The target was an N-acetyltransferase domain-containing protein from the Microgenomates group, and the sequence used may cover only one domain of it. The site combined its N-terminal strand with a neighbouring helix. All structures and binding effects described here were computed, not measured, and may be mistaken.

Target sequence: MRMINNSQIIIRPARIDEIGELQRLNQEAFVDNVKYDPDLVMDWAMSDKGREHFTKIFGSPDSQCFVADDTGVLVGYIVLSERFIDYRKSRCVEINDVGVTPAYQSKGIGSLLIQKAVEWAKEKGYQKMYVSCYFKNTRAISFYRKNGMAEIDLGLERDL

Starting 63-residue minibinder: MTNDEWFEQQRRAAEEAFDAVFAAAPDDGYELEGVLDIFRVTFEDGSVAATIVMTFRRVPKEQ

In silico complex, binder last:
């Protein structure tokens, strides 16, 4: 089979009327991550709490959400918010979420979303960008390393 | 050059490279499958990116 696909993507700030689509994209990340963390609340993203997550982002000057828009359909997103740590020198922004819908994964869209986020963060005067991911998610780790991230901490957990 | 002209240049080069891989495929009991994904990505500042992904798979002939 021989196929050539042509797509036009716009990377832009999300709009508040897109919260429903953002919740859908967030739910896709939960579905992907449940194999790394079976303790996830799997209806959180589509719940009122999941909606409130995005409402707070739109209401905060220290937060931002960019989307990848394929002709009116959102296929990816990134959420950023200030990460305040009073014992560290640098102003830090955190990637709270980043996701690309499965059919569009591994096509460089995630990297373009991070690139847009980095440009925005620099313009806002942030000096560091932080993200955490599941230790066993080697694909996410490779993706973040390719996008300039390096390991700085490790979160550990035990059952009680 | 304009962003449209620049992007079209990238698209053409990608399609030529994709075609060349098929043209060089050996006749050796495998069929070559390929997908070329071409994304024109625009940003609000007027910049444009070309994301080009080629995926090839060698599939044994069923006979």

The site ran along target Met1 to Pro13 and took in the stretch from Tyr104 to Glu119. The binder's first strand lay alongside the target's strand, joined to it by backbone hydrogen bonds. The binder's helix covered target Arg2 and Ile4, and its second strand passed close to the target helix. Every mutation was made in the binder, on the running best at the time.

Carrying I38Y, the first candidate was predicted to bind less well than the starting design. Binder Ile38, in the first strand, made backbone hydrogen bonds to target Asn5 and Ser7. Tyrosine kept them and added packing on target Ile4 and Asn6, but contacts with target Ile9 and Arg12 were lost further along. Fitting the larger ring may have disturbed the strand.

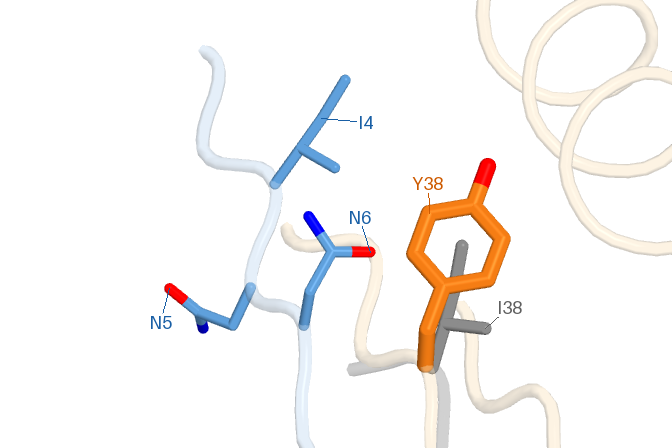
I38Y beside target Ile4, Asn5 and Asn6, with the old side chain in gray, the new one in orange and target residues in blue. Dashes in these pictures mark polar contacts in a single prediction; only those that persist from model to model count as bonds in the text.

E33D+I38E was expected to leave affinity about the same. Near the beginning of the first strand, binder Asp33 packed on target Met1 and hydrogen-bonded to its backbone, which glutamate had only grazed. Binder Glu38 kept the backbone bonds to target Asn5 and Ser7, and these do not require a hydrophobic side chain. The starting design stayed in place.

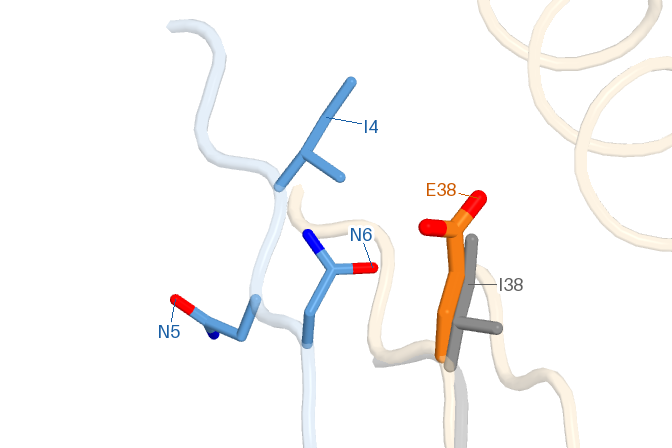
I38E with target Ile4, Asn5 and Asn6.

With F43S, the running best was roughly matched in predicted binding, and the mutation was not kept. Binder Phe43, at the far end of the first strand, rested on target Ile11, Leu112 and Lys116, whereas serine hardly reached Ile11. Small contacts with target Met3 and Gln8 appeared elsewhere. The ring seemed to contribute less than its packing suggested.

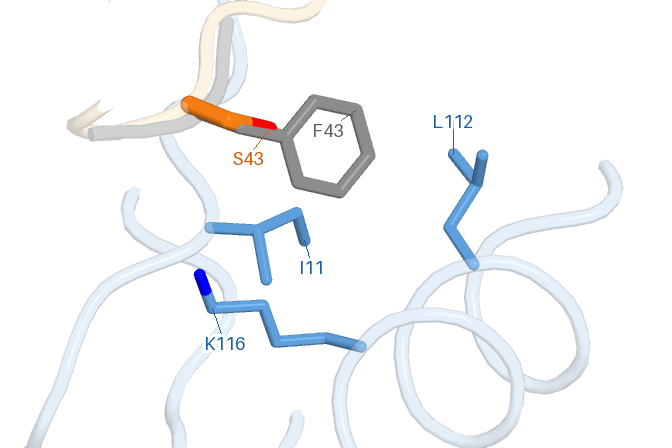
F43S with target Ile11, Leu112 and Lys116.

Predicted affinity after T51N stood above that of the running best. Binder Thr51, in the second strand, had only skimmed target Lys107, Gly108 and Leu112. Asparagine hydrogen-bonded to the backbone of Lys107, probably because its amide reached further than the threonine hydroxyl. Although binder Phe43 lost its contact with target Lys116, this candidate became the running best.

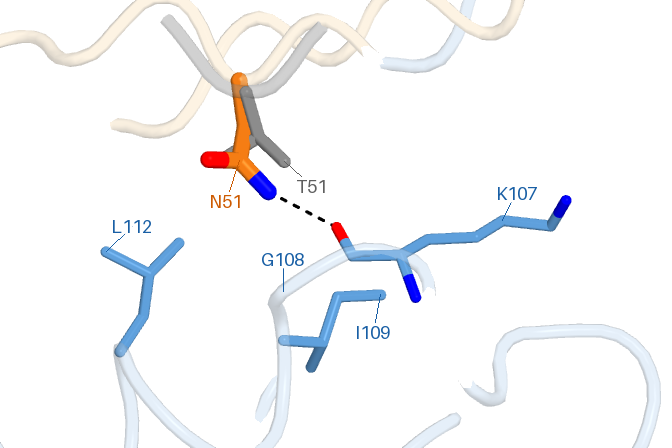
T51N with target Lys107, Gly108, Ile109 and Leu112.

Modelled affinity after G34N+L36F was sharply reduced. Binder Gly34 and Leu36 had paired the first strand with the backbone of target Met1, Met3 and Asn5, and the leucine also lay against target Ile4. The candidate had no reliable bound arrangement to inspect. Extra bulk in this closely paired stretch was a plausible cause, though neither mutation could be singled out.

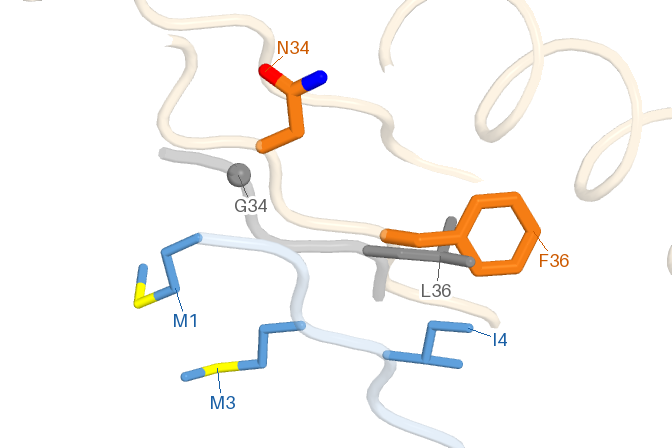
L36F and G34N with target Met1, Met3 and Ile4.

Carrying R40K, the binder was essentially unchanged in predicted binding. Binder Arg40, midway along the first strand, made backbone bonds to target Ser7 and Ile9 and leaned on Gln8. Lysine, also long and positively charged, kept the bonds and gave up the Gln8 contact at no apparent cost. The T51N design remained the running best.

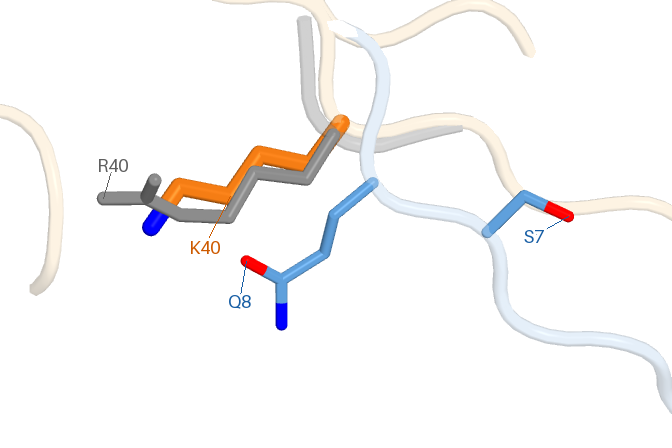
R40K with target Ser7 and Gln8.

V41A was expected to lower affinity greatly. Binder Val41 sat against target Ile9, Ile11 and Leu112, a hydrophobic patch where the target's strand met its helix. Alanine reached only Ile9, and added packing by binder Phe43 did not compensate. The branched valine probably filled a space that a single methyl group left open, and it also has the stronger preference for strands.

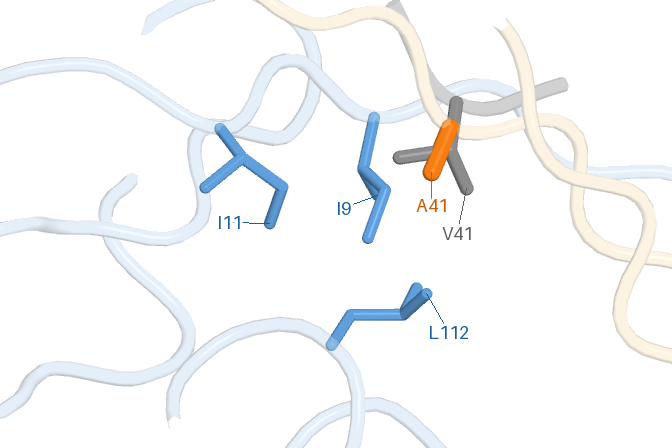
V41A with target Ile9, Ile11 and Leu112.

Against E44Y+V53Q, the running best was predicted to be by far the better binder. In the loop after the first strand, binder Tyr44 kept the glutamate's packing on target Arg12 and Pro13, added Phe66 and Lys116, and formed a backbone bond to Ile11. In the second strand, binder Gln53 lay on target Lys107 as valine had. These contacts did not explain the drop, which could have come from either mutation.

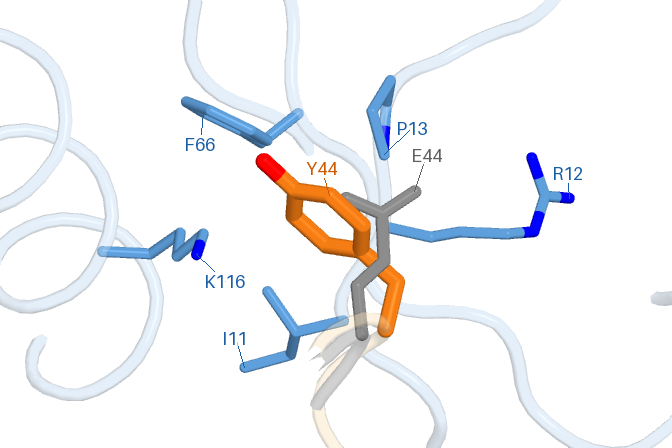
E44Y with target Ile11, Arg12, Pro13, Phe66 and Lys116.

Computed affinity after F22Q stood far below that of the running best. Binder Phe22, on the helix, packed against target Arg2, while glutamine only brushed Met1 and Arg2. An aromatic ring offers a broad surface to an arginine side chain, which a flexible amide probably could not replace. The ring may also have helped seat the binder's helix against its own strands.

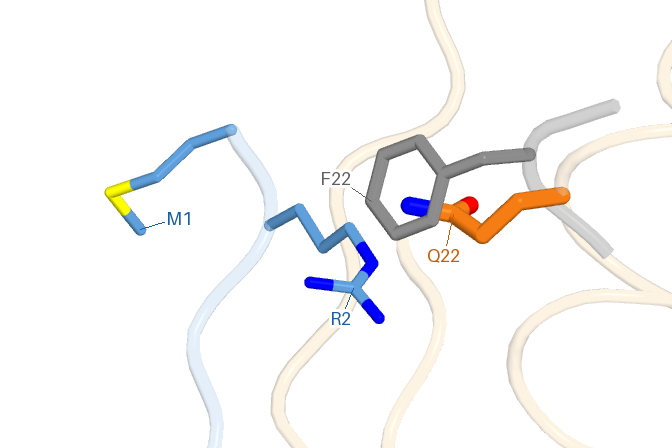
F22Q with target Met1 and Arg2.

Predicted affinity after R11L+R40E was reduced. Helix position 11 of the binder made only marginal contact with target Asn6, as either arginine or leucine. Binder Glu40 retained the arginine's contacts and added a hydrogen bond to target Asn6, but binder Val41 lost its packing on target Ile9 and Ile11. That loss, or the removal of two positive charges, may have outweighed the new bond.

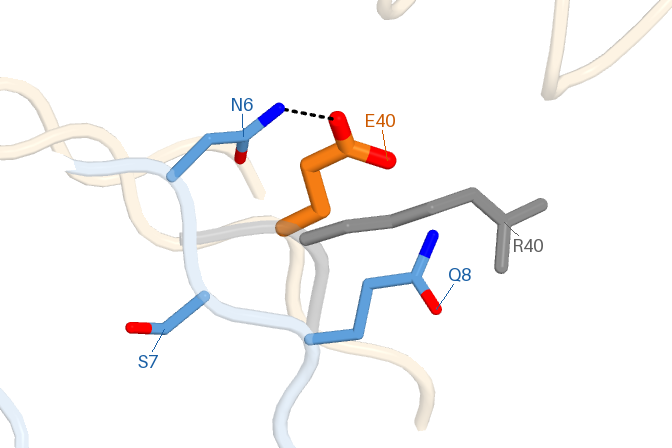
R40E with target Asn6, Ser7 and Gln8.

Carrying F39T+R40Q, the binder was impaired in modelled binding. Binder Phe39 had reached from the first strand across target Ser7, Ile9, Tyr104, Lys107 and Ile109, and threonine retained only the first two. Binder Gln40 kept its backbone bonds but lost target Gln8. The shrunken contact at 39 was a plausible cause, although the effects of the two mutations could not be separated.

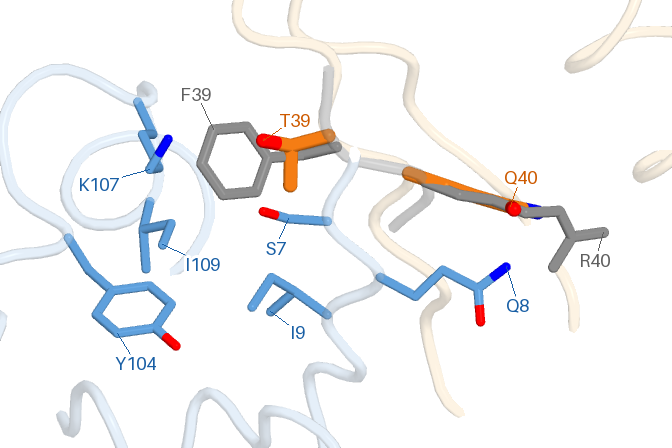
F39T and R40Q with target Ser7, Gln8, Ile9, Tyr104, Lys107 and Ile109.

R40I was expected to lower affinity. Binder Ile40 preserved both the backbone bonds to target Ser7 and Ile9 and the packing on Gln8, and a few contacts were gained nearby, so the contacts did not account for the decline. Given the neutral result with lysine, the position appeared to prefer a long, positive side chain.

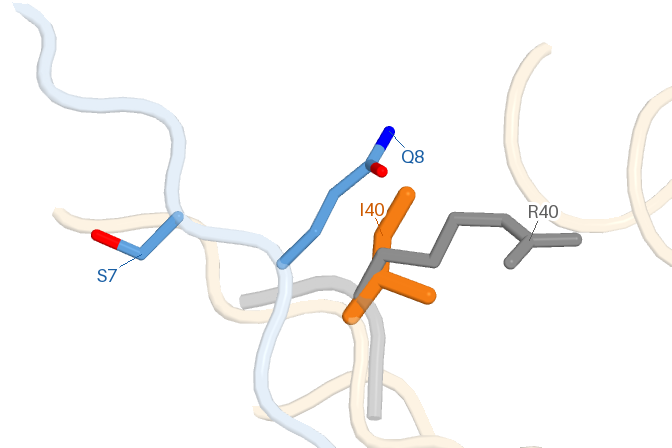
R40I with target Ser7 and Gln8.

Compared with R40P, the running best was much the stronger binder in the predictions. No dependable model of the complex emerged. Proline lacks a backbone amide hydrogen and fits poorly within a strand, so at binder position 40 it probably broke the pairing with target Ser7 and Ile9.

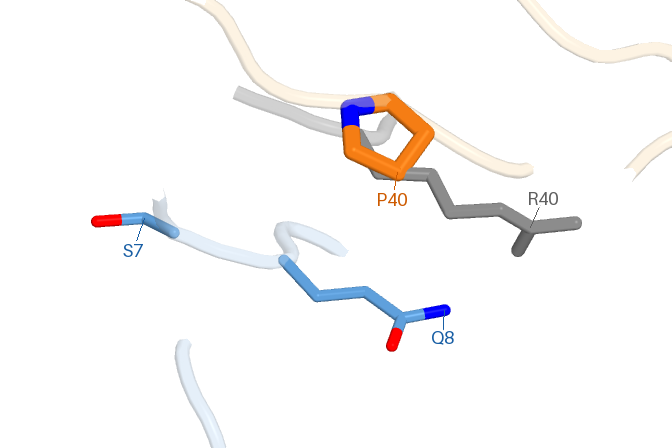
R40P with target Ser7 and Gln8.

Predicted affinity after D19T+V35F stood far below that of the running best. Binder Asp19, on the helix, had formed a salt bridge with target Arg2, which the uncharged threonine scarcely contacted. In the first strand, binder Phe35 gained packing on target Met1 and Met3, where valine had made little contact. The lost salt bridge was a likely contributor, but the added ring could not be ruled out.

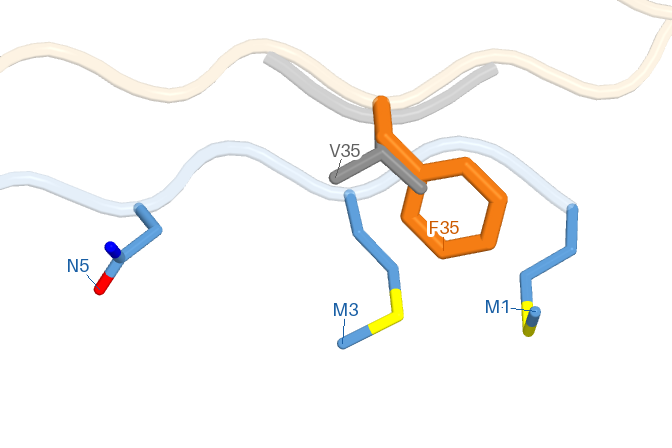
V35F with target Met1, Met3 and Asn5.

Computed affinity after E33D alone was about unchanged. Binder Asp33 again packed on target Met1 and bonded to its backbone. A chain terminus is often mobile and exposed to water, which may be why this contact earned so little. The T51N design was retained.

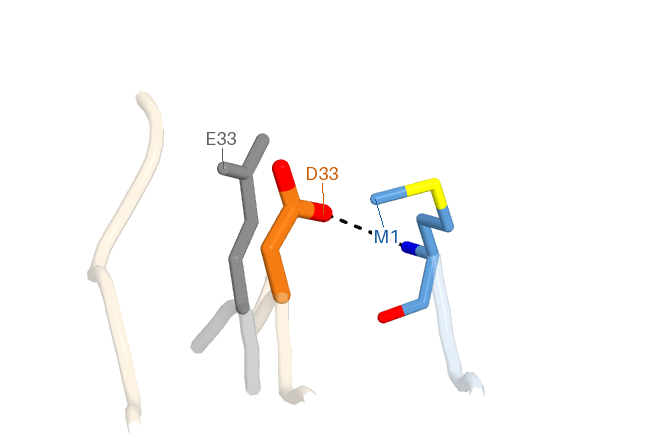
E33D with target Met1.

Carrying E44D+S47E, the binder was improved in predicted binding. Binder Asp44 kept the loop's packing on target Arg12 and Pro13 and added a backbone bond to Ile11 and a salt bridge with Lys116. In the second strand, binder Glu47 came near the like-charged target Glu119, where serine had had no lasting contact. The salt bridge was an attractive but unproven explanation, and the gain came even though binder Val41 lost packing on target Ile9 and Ile11. Both mutations were carried forward.

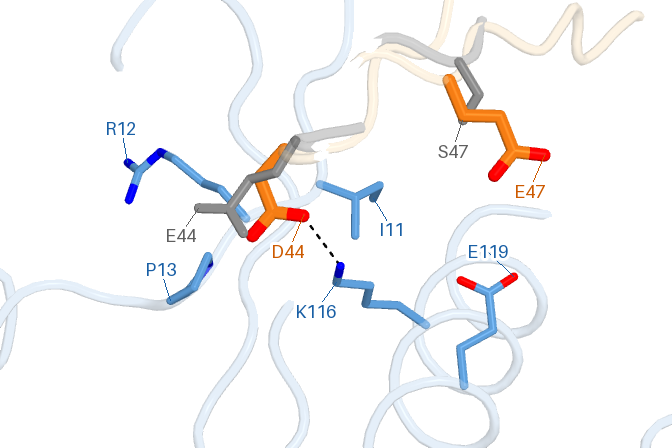
E44D and S47E with target Ile11, Arg12, Pro13, Lys116 and Glu119.

R40K+A49W was expected to raise affinity. Binder Ala49, in the second strand, had made no persistent contact, whereas tryptophan lay on Leu112 and Gln115 of the target helix. Binder Lys40 kept the backbone bonds to target Ser7 and Ile9. Since R40K alone had been neutral in an earlier background, the broad indole ring was the likelier source of the gain. This candidate became the running best.

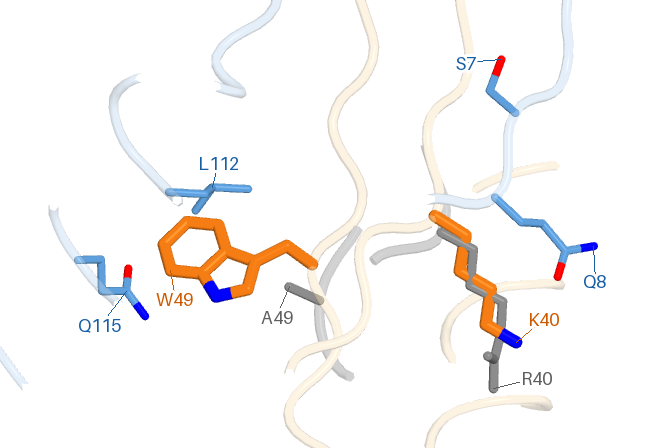
R40K and A49W with target Ser7, Gln8, Leu112 and Gln115.

Against N51D, the running best was predicted to bind far better. Binder Asp51 lost the hydrogen bond to the backbone of target Lys107 and sat only loosely beside that residue, Gly108, Ile109 and Leu112. Aspartate is nearly the same shape as asparagine but cannot donate a side-chain hydrogen bond. The site therefore seemed to need a donor, and may also have penalized a partly buried charge.

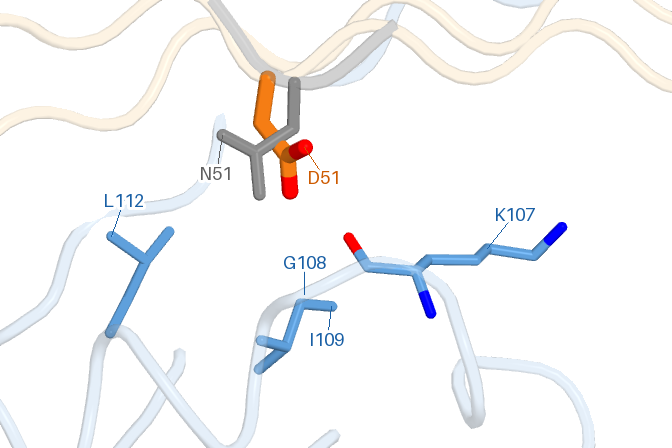
N51D with target Lys107, Gly108, Ile109 and Leu112.

Modelled affinity after V35A+E47R stood below that of the running best. Binder Ala35 reduced an already faint contact with the target's N-terminus. Binder Arg47 formed a salt bridge with target Glu119, but gave up the hydrogen bond that Glu47 had by then made to target Gln115 and came near the positive Lys116. Packing on target Ile9, Ile11 and Ile109 was also lost. The new charge pair apparently did not repay these changes, and neither mutation was kept.

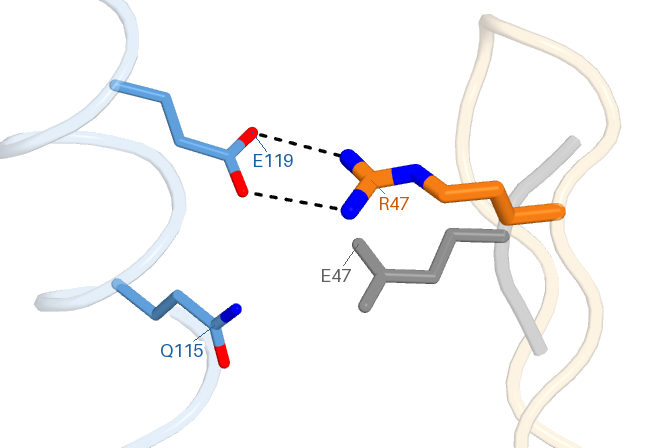
E47R with target Gln115 and Glu119.

The overall best design carried R40K+E44D+S47E+A49W+T51N. It was predicted to bind far better than the start, with a confidently modelled interface.

Final sequence: MTNDEWFEQQRRAAEEAFDAVFAAAPDDGYELEGVLDIFKVTFDDGEVWANIVMTFRRVPKEQ

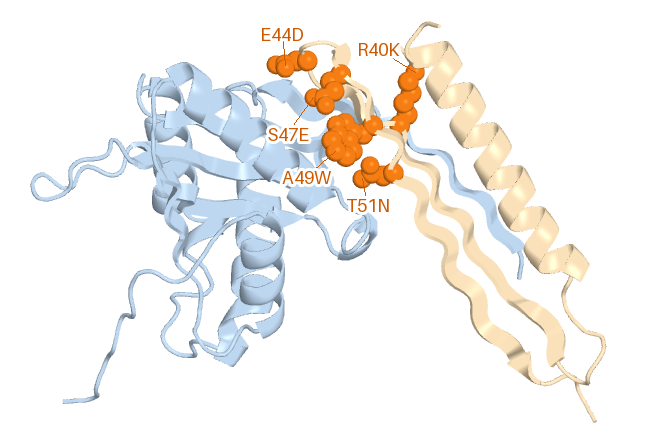
The whole final complex, with the target in pale blue, the binder in pale orange and the side chains that differ from the start as orange spheres.

Overall, the predictions favored an unbroken binder strand, from position 34 to 44, paired with target Met1 to Ile11. Along it they favored valine at 41 against target Ile9, Ile11 and Leu112, and arginine or lysine at 40. Paired mutations gave weaker support for keeping Gly34, Leu36 and the ring of Phe39. On the binder's helix, they favored an aromatic at 22, and probably an acid at 19, against target Arg2. Facing the target helix, they favored asparagine at 51 for the Lys107 backbone and, less certainly, tryptophan at 49 over Leu112 and Gln115, aspartate at 44 near Lys116 and glutamate at 47.

Binder positions 33 and 43 tolerated the changes tried. The predictions disfavored proline or isoleucine at 40, tyrosine at 38, alanine at 41, glutamine at 22 and aspartate at 51. Several candidates gained contacts and still lost predicted affinity, so an added contact was no reason by itself to keep a mutation.